Side-chain chemistry of a minibinder against an S4 domain protein

A surface that mixes hydrophobic side chains with acids, bases and amides poses a double problem: a binder must cover the nonpolar parts without burying any polar group unpartnered. The target here, an RNA-binding S4 domain-containing protein from the Bacteroidota/Chlorobiota group, presents such a surface, built mostly of strands and loops.

Target sequence: MTKKVRIDKWLWAVRIYKTRGMAATACRKGKVIIDNLPVKPSRNVTLDEIINVKKPPVIFTYRIKGLPLKRLSAKLANECFKDLTPQEESDKLKVKELPGFGHRKRGDGRPTKKERRIIDKYNDHL

Starting minibinder, 94 residues: MDKKEFKEKAEYYIARVTRFNVYFESEYKDKNEDDEEKSEEAKKMLEKLSKIYYAIDSMYDNAEETYNDFEKLDELYDEFLELKEIYEKKIEEQ

This is the structural model for those sequences.
């Protein structure tokens, strides 16, 4: 028997959105993508499906691992999906927050060791 | 490389292919939806990305039979990287 849950309920249950209404609105605005298509809030999901969620500047990618029927604690929610979002995508947010990242070429033009790893990682995975 | 490592590598590739597909749709197809010629071009370009996605996902799903074929997995991803470069230039030129 294949277990099914609506995508708006699933997104809320696993705490990707704070409320079911916010999850449904995100679907209607085309922020939730399955099989390269924006999905309606009523679209049923099953185990192992891949979901893209647009939350600019990041696109989060998840593989479904659990289908809860109720909203879970943060710990249990994290067990219901595998976060496939590339580390360099999350690093886009960190790069924007890192002091001095955009200024390396002004002085002697040398990036720090840390900045070089972030830049290399970002370029290799985009 | 064992089956677990193969699946992890395939998932790594899948995530990047699906994300770029979503990105290209937003930055090219959606922005050119009023241009019938570019819209049809973008649709065909997205189909090429989808074929790569499904090929890699199929290898992931059938890892018991496919995990020894790392060369094929890497070839699919290399094809994606070639398309990605071309598609990025399309976005820059619009």
């Amino acid at each position: 028997m294949t277990k099914k849950v609506r995508i708006d309920k699933w997104l809320w249950a696993v705490r990707i959105y704070k409320t079911r209404g916010m999850a449904a609105t995100a679907c209607r605005k085309g922020k939730v993508i399955i099989d390269n298509l924006p999905v309606k809030p009523s679209r049923n999901v099953t185990l192992d499906e891949i979901i893209n969620v647009k939350k600019p500047p990041v696109i989060f990618t998840y593989r479904i691992k659990g289908l809860p029927l109720k909203r879970l604690s943060a710990k249990l929610a994290n067990e219901c999906f595998k976060d496939l979002t590339p580390q360099e995508e999350s690093d886009k947010l960190k790069v924007k927050e890192l002091p001095g990242f955009g200024h390396r070429k002004r002085g002697d033009g040398r990036p720090t060791k840390k900045e070089r790893r972030i830049i290399d990682k970002y370029n290799d995975h985009l | 490389m064992d089956k677990k490592e193969f699946k992890e590598k395939a998932e790594y590739y899948i995530a990047r292919v699906t994300r770029f597909n979503v990105y290209f749709e937003s930055e090219y197809k959606d922005k050119n939806e009023d241009d019938e010629e570019k819209s049809e071009e973008a649709k065909k370009m997205l189909e090429k990305l989808s074929k790569i996605y499904y090929a890699i996902d199929s290898m992931y799903d059938n890892a018991e039979e496919t995990y020894n074929d790392f060369e094929k997995l890497d070839e699919l991803y290399d094809e994606f990287l070639e398309l990605k470069e071309i598609y990025e230039k399309k976005i820059e030129e619009q």

All structures and binding changes below are computed, and none is confirmed by measurement. Each round ranks a variant against the parent, the best design so far. Target residues are always labelled as such; all others belong to the binder.

Round 1. Y12L trades an aromatic ring in helix 1 for a branched aliphatic group. The starting design has no reliable placement on the target, so the tyrosine's contacts are unknown. With Y12L on the binder, predicted binding is down against the parent. The variant cannot be placed either, leaving the loss unexplained.

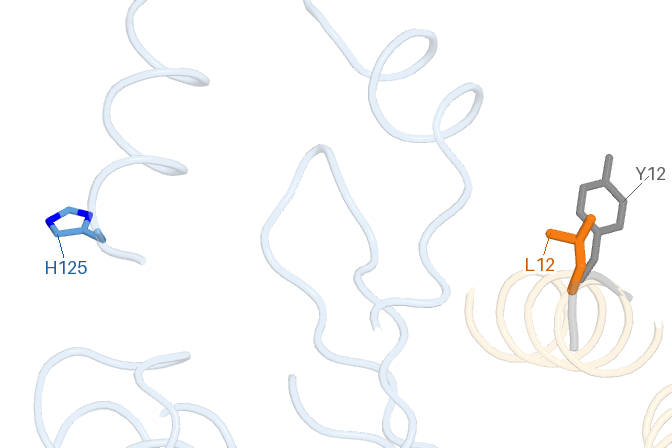
Y12L near target H125, with the old side chain gray, the new one orange and the target blue. The close-ups each come from a single predicted structure, whose polar contacts are dashed; some don't hold up in repeat predictions, and the text doesn't count them.

Round 2. E11L/T18M/K84M makes three polar positions in helices 1 and 3 hydrophobic, again with no known contacts. Following these substitutions, predicted binding is reduced. The added nonpolar surface yields no definite binding mode, and the starting design remains the parent.

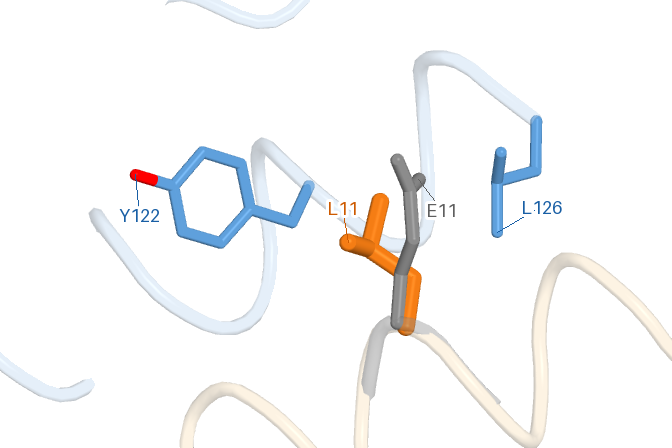
E11L with target Y122 and L126, the old binder overlaid on the new pose.

Round 3. I14Y/R19L/E25N adds a ring to helix 1 and removes two charges, all at positions without assignable partners. The model estimates that it boosts binding greatly, and it becomes the parent. A well-defined complex appears: Y14 rests on target I50, L19 lies against target I59, P86 and E89, and N25 grazes target N36. An uncharged residue may suit the patch at target I59 and P86 better than arginine, but no substitution is isolated here.

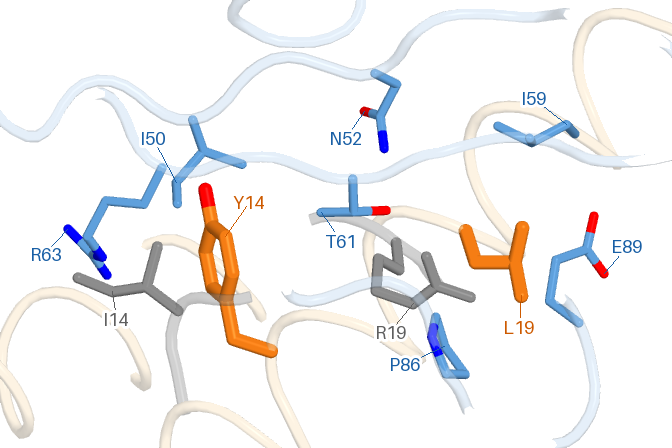
R19L and I14Y among target I50, I59, P86, E89 and their neighbours.

Round 4. K9L/V22T/Y60E alters K9, which has no stable partner; V22, nestled among target I33, N52, K54 and I59; and Y60, which leans on target R63. With this set on the binder, predicted binding is far down, and the pose becomes uncertain. Placing a hydroxyl in valine's niche or removing the ring from beside the arginine could each be responsible.

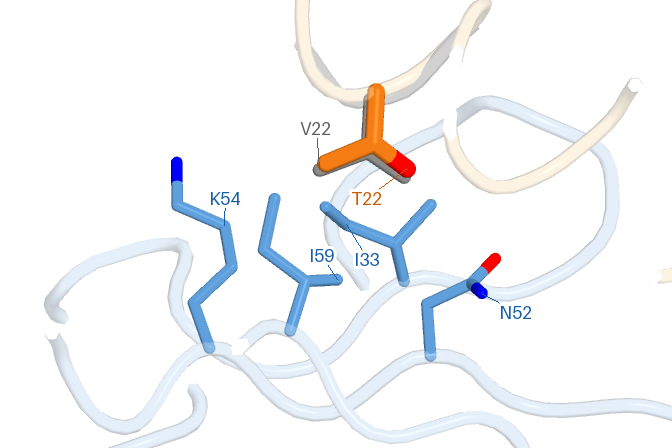
V22T overlaid on the earlier pose, with target I33, N52, K54 and I59.

Round 5. Y53D replaces a helix 2 tyrosine that touches and hydrogen-bonds to target N36. Following Y53D, computed binding is sharply reduced, with no dependable pose. Aspartate probably fails to supply the ring's packing surface, and its charge may be repelled by target D35.

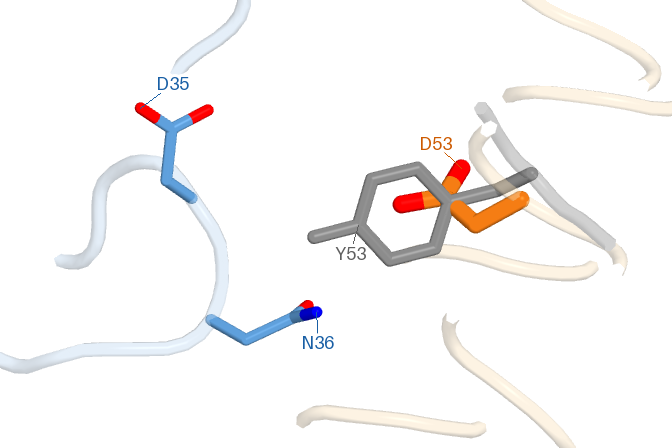
Y53D overlaid on the earlier pose, with target D35 and N36.

Round 6. N25M replaces the amide that grazes target N36. The model estimates that N25M boosts binding, and it is carried forward. M25 settles against target N36, while Y53 loses both its hydrogen bond and its packing there. The longer, flexible thioether presumably covers this loop well enough to outweigh that loss.

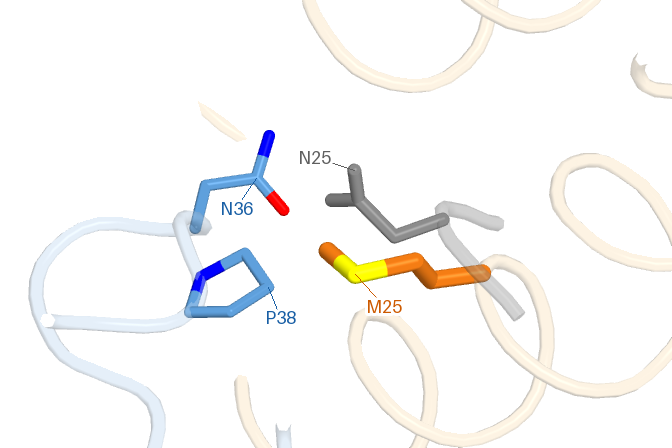
N25M with target N36 and P38.

Round 7. E8Q/A15K/L81Y changes E8, which brushes target N123; A15, which sits against target L84 and P86; and L81, which contacts target R110. With these on the binder, predicted binding is far down, and no reliable complex remains. A long, charged lysine in alanine's nonpolar spot is a plausible cause, though the other substitutions may contribute.

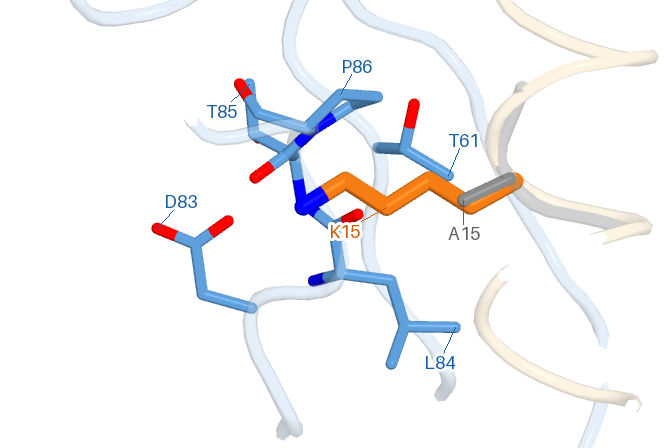
A15K overlaid on the earlier pose, with target T61 and D83 through P86.

Round 8. A15Q changes only the alanine facing target L84 and P86. Following A15Q, modelled binding is greatly reduced, and the binder loses its defined placement. The likely reason is steric: a methyl group lets helix 1 approach the target loop, whereas glutamine needs more room and partners for its amide.

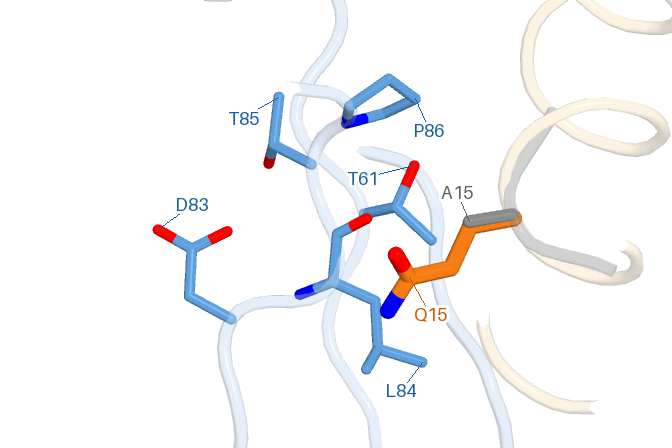
A15Q overlaid on the earlier pose, with target T61 and D83 through P86.

Round 9. Y14I restores the starting residue in place of the ring on target I50. The model estimates that Y14I boosts binding, making this the parent. I14 only skims target I50 and R63, but the binder shifts and N21 gains packing against target N36. Less bulk may let the whole helix seat better. Evidently a favorable group of substitutions, as in round 3, can carry a dispensable member.

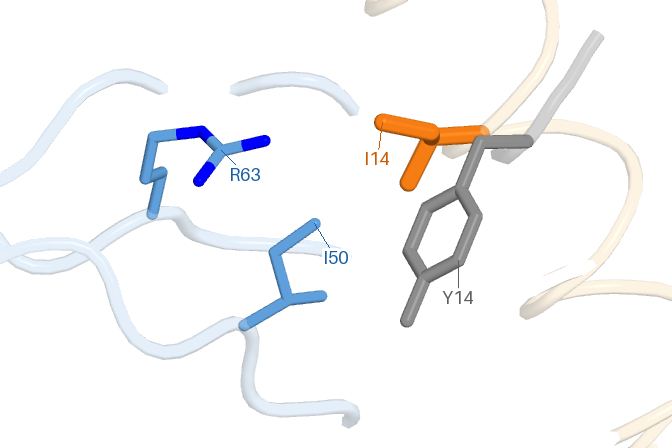
Y14I with target I50 and R63.

Round 10. Y12K/S50D/D74N changes two residues without lasting target contacts, along with S50, which hydrogen-bonds to target N36. With this trio on the binder, predicted binding is far down, and the pose is unresolved. Suspicion falls on S50D, since aspartate cannot donate a hydrogen bond as serine can, but it is not tested alone.

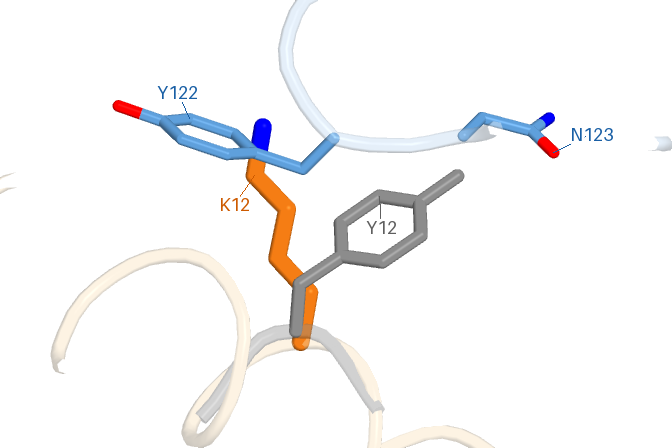
Y12K overlaid on the earlier pose, with target Y122 and N123.

Round 11. L81A shortens a helix 3 leucine that has no persistent target contact in the current parent. Following L81A, predicted binding is essentially unaltered, and the parent is kept. A81 lightly brushes target D108 and G109, suggesting a peripheral position that contributes little.

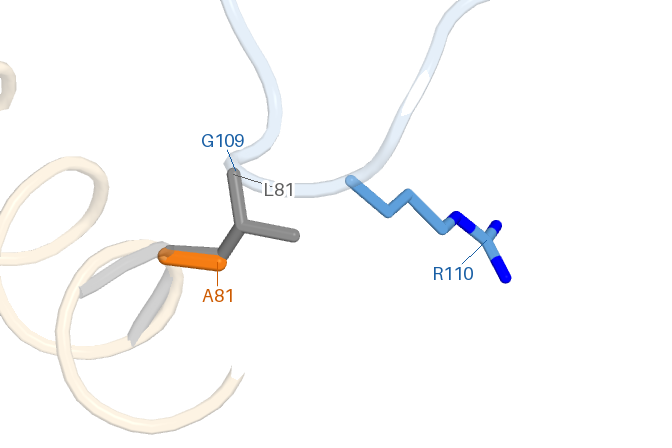
L81A with target G109 and R110, the old binder overlaid on the new pose.

Round 12. A15W/R16W/Y60N replaces A15, against target L84 and P86; R16, which lies on target P86 and forms a salt bridge with target E88; and Y60, on target R63. The model estimates that this diminishes binding severely, and it finds no trustworthy pose. Crowding at position 15, a deleted ion pair and lost aromatic packing are all plausible causes.

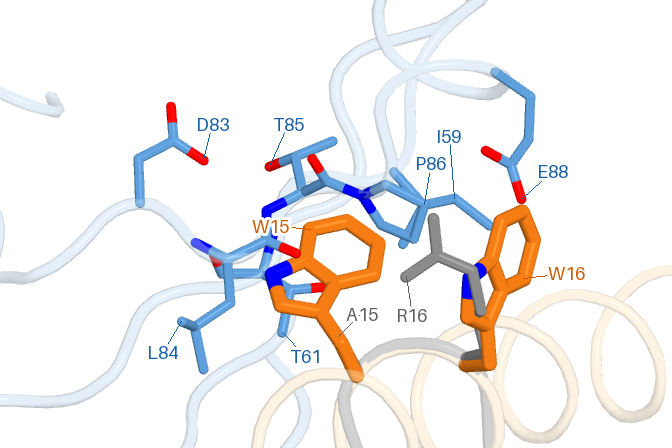
R16W and A15W overlaid on the earlier pose, with target residues including L84, P86 and E88.

Round 13. K9R/E11L/D61P changes K9 and D61, neither steadily engaged, and E11, which forms salt bridges with target R63 and K82 and touches target L84. With these on the binder, computed binding is far down. In a shifted pose, L11 contacts target R63 and L84, R9 and P61 remain unengaged, and Y12 gains a hydrogen bond to target E115 and packing against target I119. These contacts apparently cannot offset the lost salt bridges, the strain proline may put on helix 2, or both.

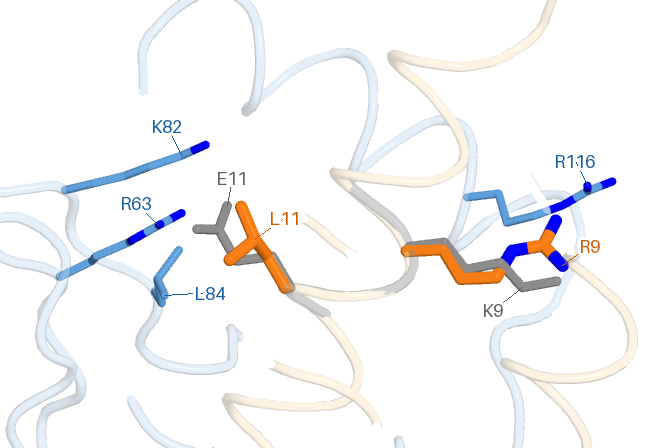
E11L and K9R with target R63, K82, L84 and R116, the old binder overlaid on the new pose.

Round 14. R16K/Y54Q/Y60F alters the arginine at target P86 and E88, the tyrosine hydrogen-bonded to target D35, and the ring on target R63. Following these substitutions, predicted binding is reduced. K16 keeps target P86 but loses the salt bridge, Q54 disengages, and F60 still meets target R63. The binder also moves, exchanging the S50 hydrogen bond to target N36 for a backbone hydrogen bond involving L46. Lysine and glutamine may lack the reach to engage the target's acids.

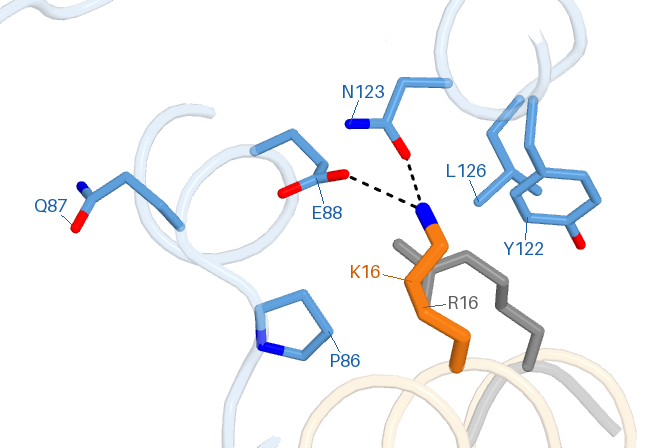
R16K with target residues including P86, Q87 and E88.

Round 15. Y12R/Y13W/N21E replaces two tyrosines with no stable target partners and N21, which touches and hydrogen-bonds to target N36. The model estimates that this diminishes binding greatly, leaving the pose undetermined. Glutamate may pair poorly with that loop, which already carries the acidic target D35, although the tyrosine substitutions cannot be ruled out.

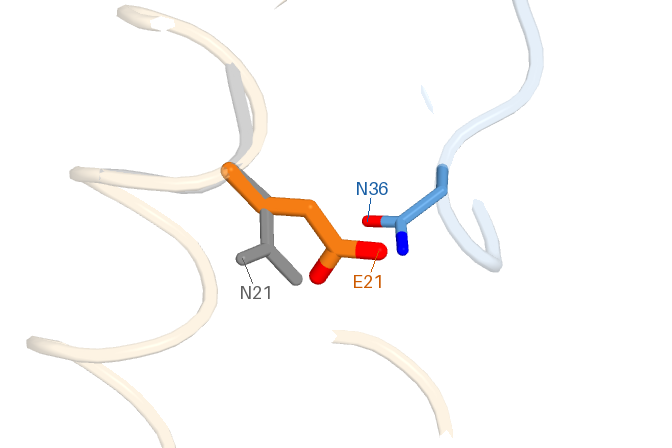
N21E overlaid on the earlier pose, with target N36.

Round 16. L19Q puts an amide where leucine meets target I59, P86 and E89. With L19Q on the binder, predicted binding is about flat, so leucine stays. Q19 retains that packing and hydrogen-bonds to target T61 and the backbone of target I59. As the pose adjusts, T18 gains a hydrogen bond to target N52 and A15 leaves target P86. The new bonds may merely repay the cost of stripping water from the amide.

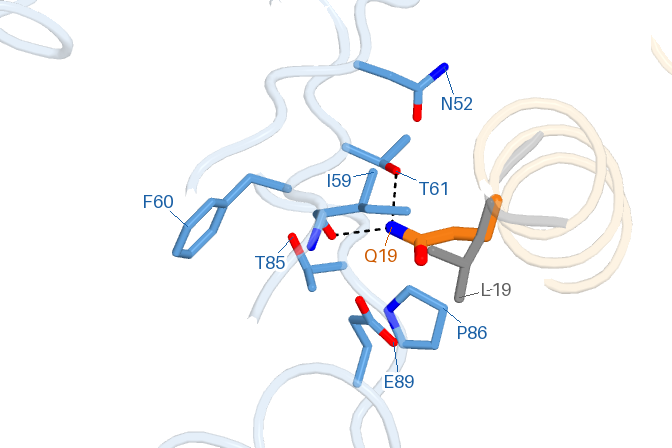
L19Q with target residues including I59, T61, P86 and E89, the old binder overlaid on the new pose.

Round 17. I14S/Y53F/D61L changes I14, which skims target I50 and R63; Y53, now just grazing target I50; and the unengaged D61. Following these substitutions, predicted binding is enhanced, and the variant becomes the parent. F53 packs against target I50, L61 reaches target D48, and S14 makes only glancing contact with target I50. The binder shifts, with T18 hydrogen-bonding to target N52 and A15 leaving target P86. Closer helix 2 packing and removal of an acid near target D48 may both help, but the credit cannot be divided.

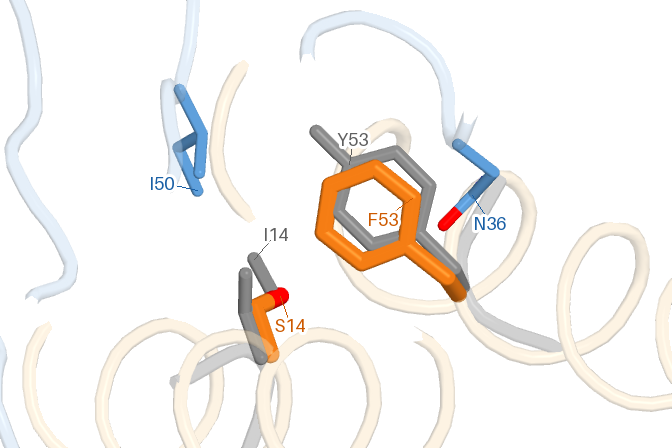
Y53F and I14S with target N36 and I50, the old binder overlaid on the new pose.

Round 18. E11L/Y12I/S50D replaces E11, paired with target R63 and K82 beside target L84; the unpartnered Y12; and S50, hydrogen-bonded to target N36. The model estimates that this diminishes binding sharply, with no credible placement. Disrupted polar pairing on both helices is the likely cause, consistent with rounds 10 and 13.

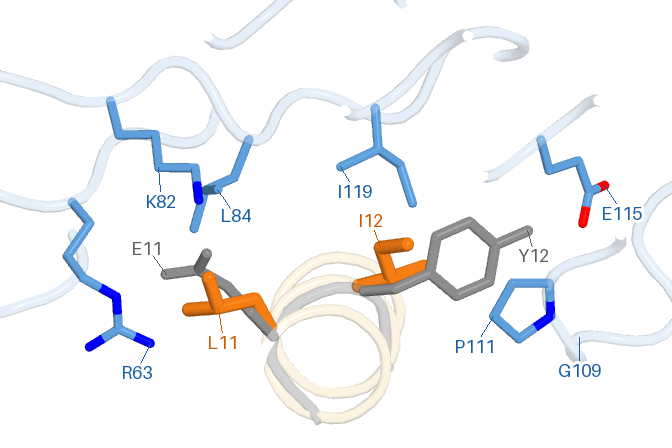
E11L and Y12I overlaid on the earlier pose, with target residues including R63, K82, L84 and E115.

Round 19. E11L/R16G/S50D makes the same changes at E11 and S50 and removes the arginine contacting target P86 and E88. With this set on the binder, predicted binding is far down, and the pose is again uncertain. The missing salt bridges probably matter, and glycine may also loosen helix 1.

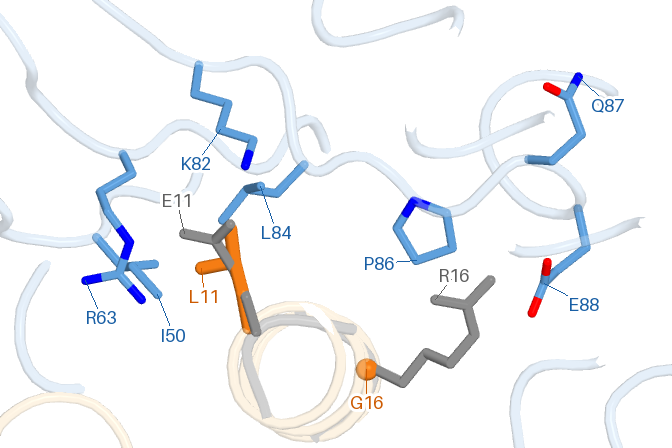
E11L and R16G overlaid on the earlier pose, with target residues including R63, K82, P86 and E88.

The highest-ranked variant is that of round 17. It differs from the start by I14S/R19L/E25M/Y53F/D61L and is predicted to bind far better, through a confidently modelled interface.

Final sequence: MDKKEFKEKAEYYSARVTLFNVYFMSEYKDKNEDDEEKSEEAKKMLEKLSKIFYAIDSMYLNAEETYNDFEKLDELYDEFLELKEIYEKKIEEQ

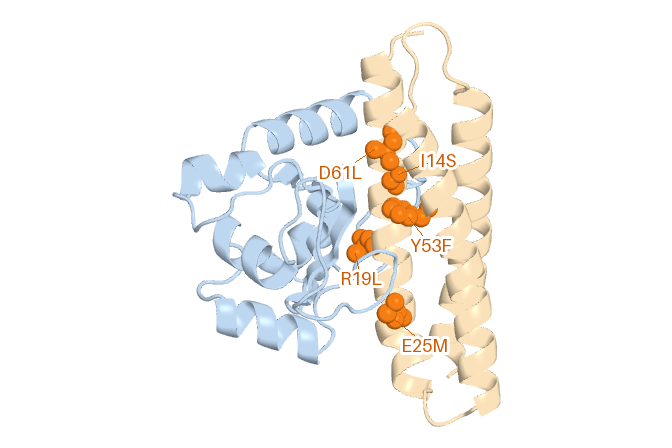
The final complex, with the target pale blue, the binder pale orange and side chains that differ from the start as orange spheres.

The predictions favor a close-fitting helix 1 with an uncharged centre: a small alanine at 15 against target L84, leucine or glutamine at 19 against target I59 and P86, valine at 22 near target I33, and methionine at 25, finally resting on target P38. Position 14 does better with less bulk than tyrosine. Helix 2 adds packing through F53 on target I50, Y60 on target R63 and L61 on target D48.

Around this core, they favor complementary charges: E11 with target R63 and K82, R16 with target E88, and D57, never varied, with target R63. Neutral hydrogen-bonding groups complete the interface, with N21 and S50 at target N36, Y54 at target D35, T18 at target N52 and S26 at target K54. Single substitutions argue against glutamine at 15 and aspartate at 53. Grouped ones suggest, less certainly, avoiding other large residues at 15, acids at 21 and 50, a polar residue at 22, loss of the ring at 60, broken salt bridges, and proline or glycine within the contacting helices.